Q: What chemical problem does this site pose?

A: The target, a retropepsin-like aspartic protease from Chryseobacterium, presents a β-strand edge beside a hydrophobic patch. A binder must satisfy exposed backbone groups and cover greasy side chains while accommodating nearby charges. The structures and binding effects described here, however plausible, are computed and not measured.

Q: The target sequence is: MKKILYSLFLCSIMIMNAQTKKFFAKGEVQLKHPVEKVNLRFDNNLPFVKVSIKGKTYNFLFDSGAPTVISSAIYDELKLKKKYKRFVGDSNNSKKQQIFTELPEMVIDQLIFKNIGAIVLDLDSAELSCLKVDGIIGANQMANLFWRVNYAENALEATSDLSFLI

The starting design, an 83-residue minibinder, is: MEYIVAIFIIDGDRVTLILPDPNGNVIIRQALIDPEKSYNDILKFLLSKGLIDYVTIEDGDKKIKYKAELIDDKVILKIIKIE

Predicted complex (target, then binder):
């Protein structure tokens, strides 16, 4: 029980300088109803969701311990603009250049996210390929909403006003 | 009423609220701005509805448990345990 709860928060937190924090502090979410339900698929206790970007549907992982990530394939296919590059350390103490981009819109069920900052990674290579995902919905994207994790219905319930969940 | 503890985890300029319910579900919120202003209003709301009795605040290695009360529209936290 606690293990599942903390798995949504226990993924690595990226060490960020002030410029990177400001980049990820951007973005907003639009709700059509007071509470929006997000249908999840739990697989090996990991929550997956379908995400629409420019009319195409992708499979993303929810991970509140990470920033938002998209695959290189999405970045190339959608011809997204590079906002900047940065050297980022990984677990092997090697430095890699990471592309940071902005997604004008991402739709998850009835949630509409605008101007979401994301890191571009090659998710088909190395250790990330085992996840078989197109990206990650991260902490910057989930911030400032109340999220109820409903394990019985395999869903998240999002609201800007806690009173709608109580 | 229900006895719910509110848990706040402070990590730099990020504060995470964890609010477990009796049915095994959980409410989670992360804030990336001034956490003291944001969480005082949440505490007032929860206390005004009789939904919590206790607050735990975790900040690095410090973990403090409080009995929480709303007296004259002010949140009062009385220390129970320091870890």

How do they meet?

A: The binder's third strand pairs with the target's backbone: V26 with target V149, I28 with target W147, and Q30 with target N144. Its first helix lies against target F146, L162 and S163. Each round's substitutions go into the baseline, the best binder so far.

Q: What comes of L to E at position 19, A to F at position 31 and L to H at position 51?

A: L19 and A31 graze target I166 and N144 respectively, while loop residue L51 rests on I166. The combination is predicted to be severely damaging. No reliable binding arrangement emerges. Polar groups near I166 may be costly, but no single substitution can be blamed.

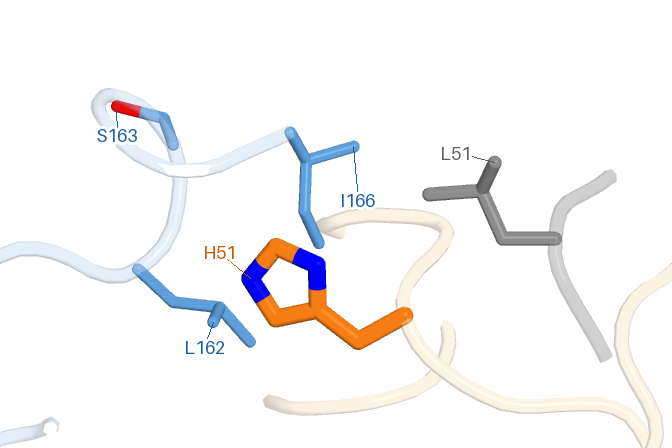
L to H at position 51, overlaid on the baseline pose, with the old side chain gray, the new one orange and target L162, S163 and I166 blue. Each close-up shows one of several predicted models, with close polar atoms joined by dashes; the text follows the consensus of the predictions, so the two can differ.

Q: And L to T at position 46 with L to M at position 51?

A: L46, in the helix, lies against target L162, and L51 against target I166. Predicted binding is much weaker. M51 still meets I166, but T46 hardly reaches L162, so a small polar residue may cover this patch poorly.

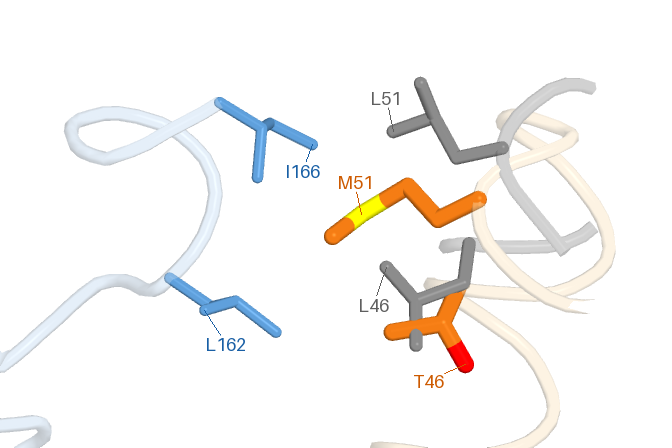
L to T at position 46 and L to M at position 51, beside target L162 and I166.

Q: How about D to E at position 21 and R to H at position 29?

A: D21 has no lasting contact, while R29 leans on target L145 and F146. Predicted binding is stronger, and this becomes the baseline. E21 forms a salt bridge with target R148, plausibly because its extra methylene extends the carboxylate's reach. H29 keeps the old packing, and binder R14 and L32 gain hydrogen bonds to target G65 and N144. The credit cannot be divided.

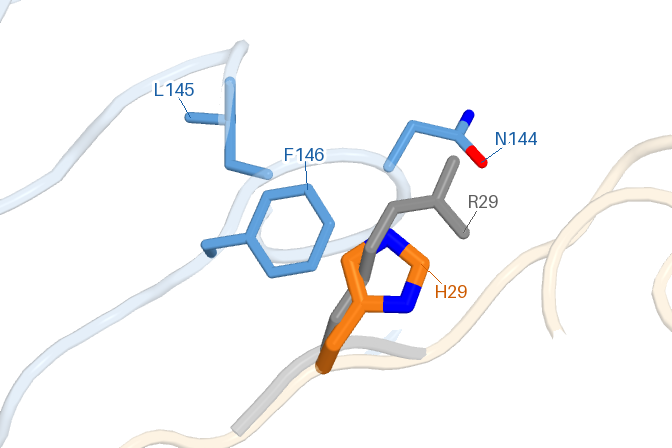
R to H at position 29, with target N144, L145 and F146.

Q: What about I to T at position 42 and F to V at position 45?

A: Within the helix, I42 covers target F146, and F45 covers target L162 and S163. The pair is predicted to be tolerated, with little change, so the baseline stays. Both smaller residues only brush the target, but new packing by binder L17 on F146 and K49 on target I166 may compensate.

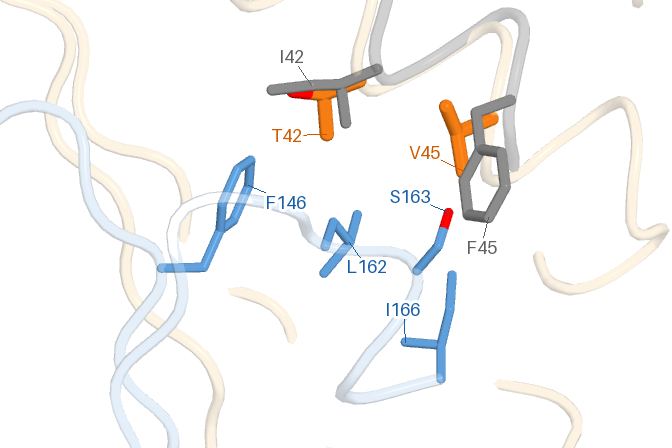
I to T at position 42 and F to V at position 45, facing target F146, L162, S163 and I166.

Q: Suppose we take E to D at position 21, L to F at position 46 and L to E at position 51?

A: E21 bridges to target R148, and the leucines contact target L162 and I166. Predicted binding is far weaker, with no dependable pose. A shortened acid, a bulky ring and a charge beside a hydrophobic residue could each contribute.

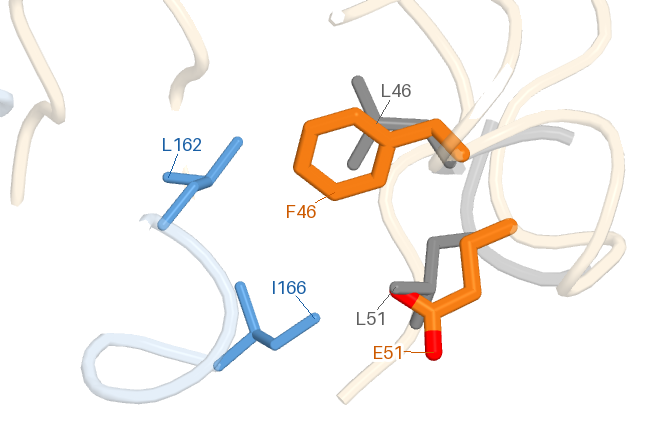
L to F at position 46 and L to E at position 51, near target L162 and I166.

Q: What follows from E to M at position 21, I to E at position 42 and F to A at position 45?

A: The old residues engage target R148, F146, and L162 with S163, respectively. This set is predicted to be very damaging. The complex cannot be modelled confidently. Methionine cannot form the salt bridge, and the helix probably suffers from trading hydrophobic bulk for charge.

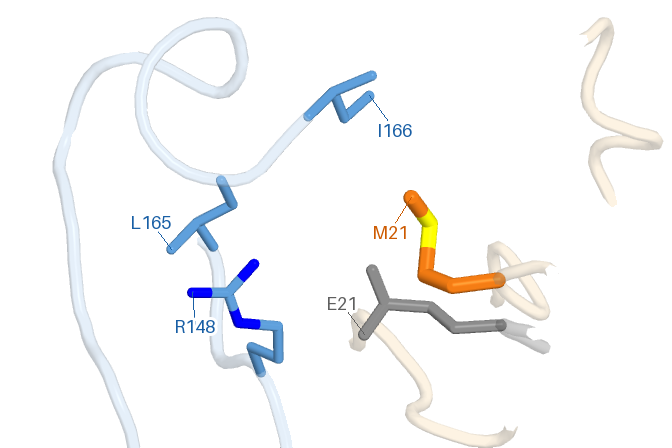
E to M at position 21, with target R148, L165 and I166.

Q: And I to T at position 42 with K to E at position 65?

A: I42 sits on target F146, while binder K65, in the fifth strand, has no regular contact. Predicted binding is essentially unchanged, and the baseline stands. T42 skims F146 and target L162, and E65 makes no lasting contact. Threonine's second appearance suggests position 42 can manage with lighter packing.

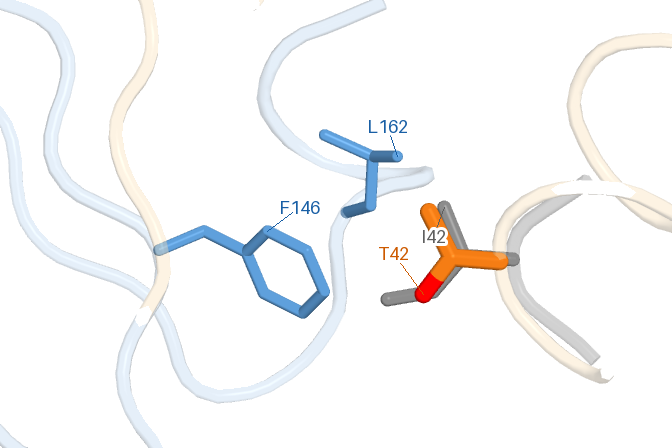
I to T at position 42, beside target F146 and L162.

Q: How do E to D at position 21, Q to P at position 30 and I to N at position 33 fare?

A: E21 pairs with target R148, Q30 hydrogen-bonds to the backbones of target S64 and N144, and I33 grazes N144. Predicted binding is weaker. D21 and N33 make no steady contacts, and P30 packs against target A139 and M142 but loses both bonds. Proline lacks a backbone NH, so disrupted strand pairing and the missing salt bridge are likely costs.

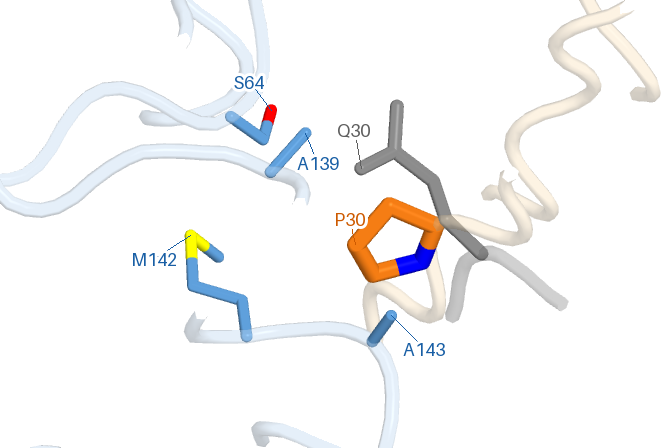
Q to P at position 30, among target S64, A139, M142 and A143.

Q: What about P to E at position 20, N to D at position 23 and Q to V at position 30?

A: Of these, only Q30 steadily engages the target, at S64 and N144. The trio is predicted to be advantageous and becomes the baseline. V30 gives up S64 but retains the backbone bond to N144, and valine generally suits strands. E20 hydrogen-bonds to target Y6, D23 has no steady partner, and binder I18 gains packing on Y6. Any of these substitutions could contribute.

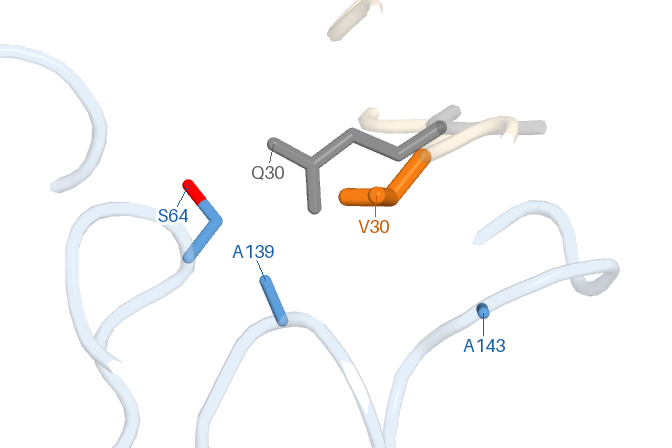
Q to V at position 30, with target S64, A139 and A143.

Q: And I to R at position 27 with L to Y at position 51?

A: I27 nestles among target F146, R148, L162, L165 and I166, while L51 now just brushes I166. Much weaker binding is predicted. The binder shifts, and although Y51 rests on I166, R27 only skirts target W147, R148 and V149. A positive charge probably suits neither the hydrophobic pocket nor neighboring R148.

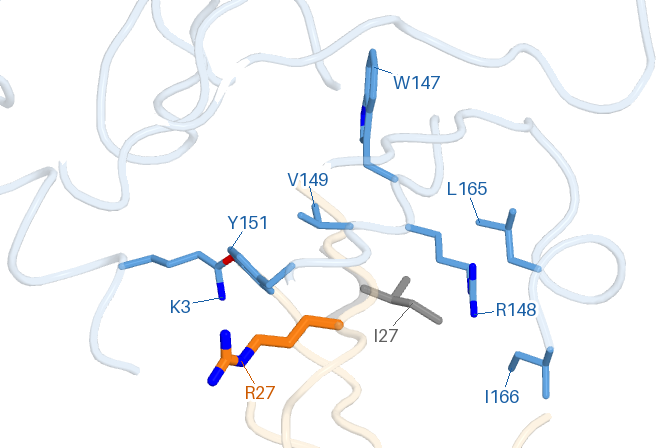
I to R at position 27, with target residues including W147, R148, V149, L165 and I166.

Q: What happens with I to S at position 18, E to R at position 21 and I to F at position 42?

A: They contact target Y6, R148 and F146, respectively. Together they are predicted to be strongly damaging. S18 leaves Y6, and R21 loses the salt bridge, perhaps repelled by R148. F42 contacts F146 and target L162, but binder I27 loses F146, possibly through crowding.

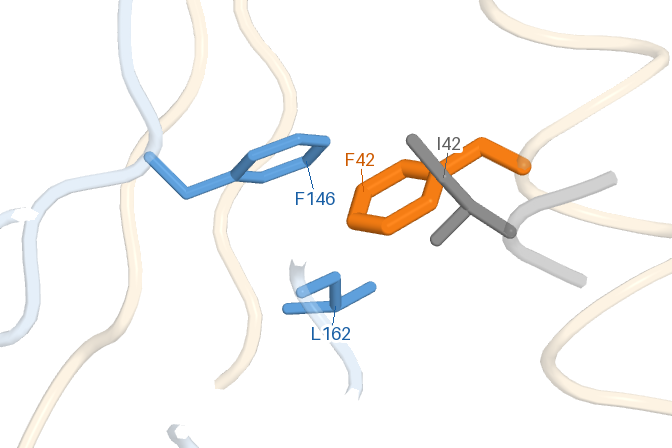
I to F at position 42, against target F146 and L162.

Q: How about N to H at position 25 and I to M at position 27?

A: N25 lies along target R148, V149 and N150 and hydrogen-bonds to the backbone of target Y151, while I27 fills its pocket. Predicted binding is far weaker. H25 bonds to R148 instead of Y151, and M27 no longer packs against target F146 or I166. Shape, beyond polarity alone, seems to matter at one or both positions.

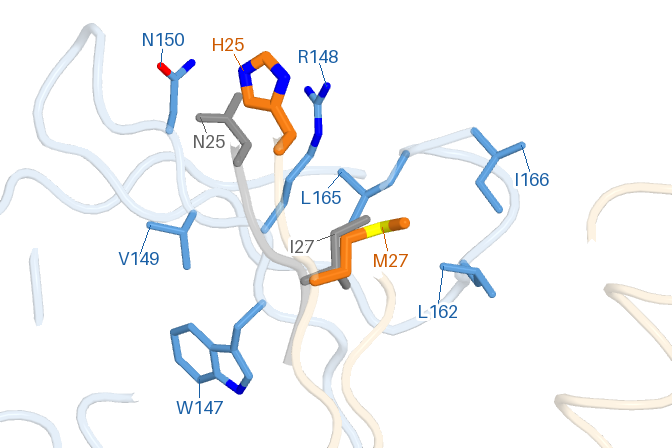
N to H at position 25 and I to M at position 27, with target residues including R148, V149, N150, L162 and L165.

Q: And V to G at position 26 with H to N at position 29?

A: V26 pairs with the backbone of target V149, and H29 covers target L145 and F146. The pair is predicted to be heavily damaging. The strand slips: binder I27 now pairs with V149, and N29 with target W147. Flexible glycine and the lost ring packing may both loosen the original alignment.

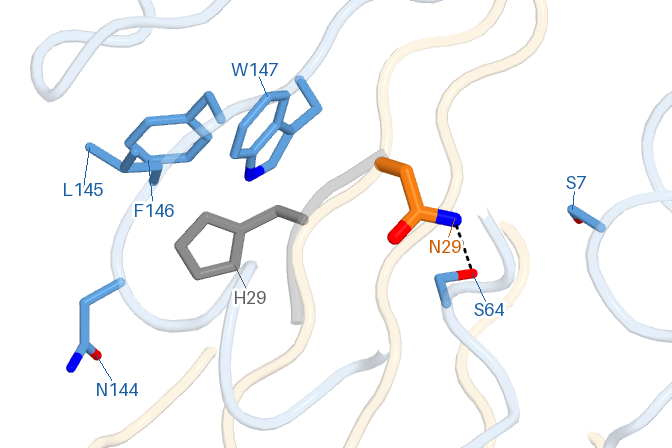
H to N at position 29, near target residues including N144, L145, F146 and W147.

Q: What of R to H at position 14, I to V at position 42 and F to Y at position 45?

A: R14 grazes target S64, G65 and A139, I42 contacts target F146, and F45 contacts target L162 and S163. These are predicted to be tolerated, leaving the baseline in place. H14 loses touch, but V42 and Y45 preserve the packing, probably because they resemble their predecessors. Y45 adds a hydrogen bond to the backbone of target I166, while binder E20 loses its bond to target Y6.

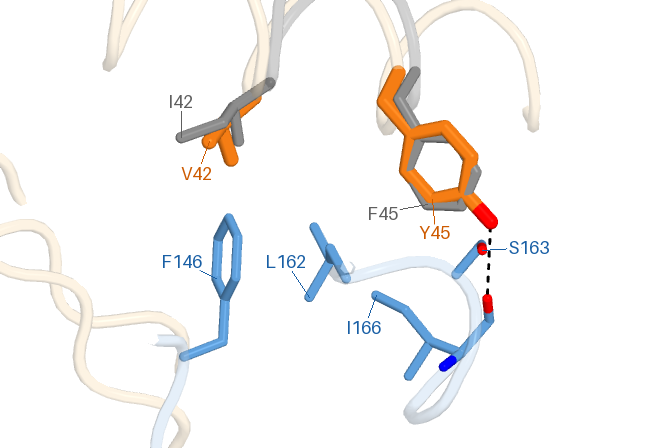
I to V at position 42 and F to Y at position 45, with target F146, L162, S163 and I166.

Q: And L to S at position 17, V to I at position 26 and I to V at position 80?

A: Only V26 has a steady contact, its backbone pairing with target V149. Predicted binding is stronger, and all three carry forward. I26 keeps that pairing, S17 and V80 have no regular partners, and binder E20 loses its bond to target Y6. The contacts do not explain the gain.

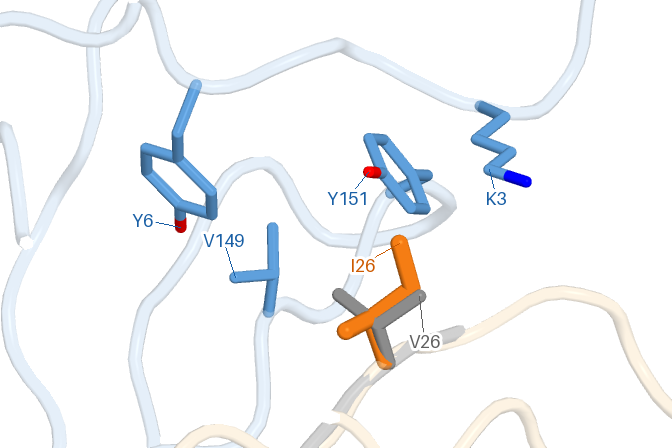
V to I at position 26, with target K3, Y6, V149 and Y151.

Q: Which design is best overall?

A: That last baseline, with a confidently modelled interface and far stronger predicted binding than the start. Its sequence is: MEYIVAIFIIDGDRVTSILEEPDGNIIIHVALIDPEKSYNDILKFLLSKGLIDYVTIEDGDKKIKYKAELIDDKVILKIVKIE

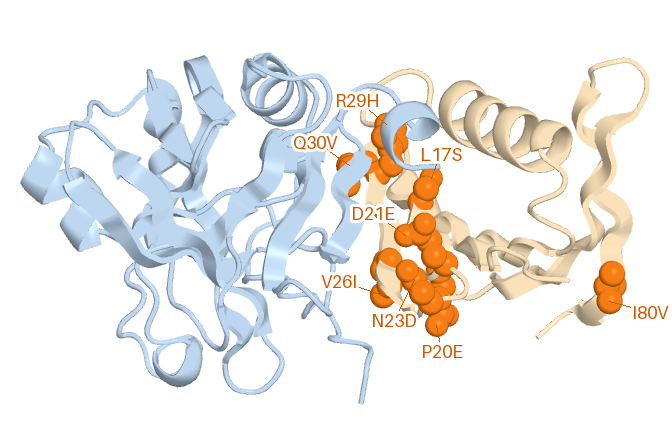
The whole final complex, with the target pale blue, the binder pale orange and side chains that differ from the start as orange spheres.

Q: What does this target want from a binder?

A: The predictions favor a strand with β-branched residues at positions 26, 28 and 30, paired with target V149, W147 and N144. They favor isoleucine at 27 in the hydrophobic pocket, asparagine at 25 bonding to target Y151, histidine at 29 over target F146, and glutamate at 21 reaching target R148. Around target F146, L162 and I166, they favor mostly hydrophobic cover, with some freedom of size at 42 and 45 and leucine retained at 46 and 51.

They disfavor glycine or proline in the pairing strand, positive charge near R148, and acids against the hydrophobic patch. Because substitutions always come in groups, each single-position preference remains an inference.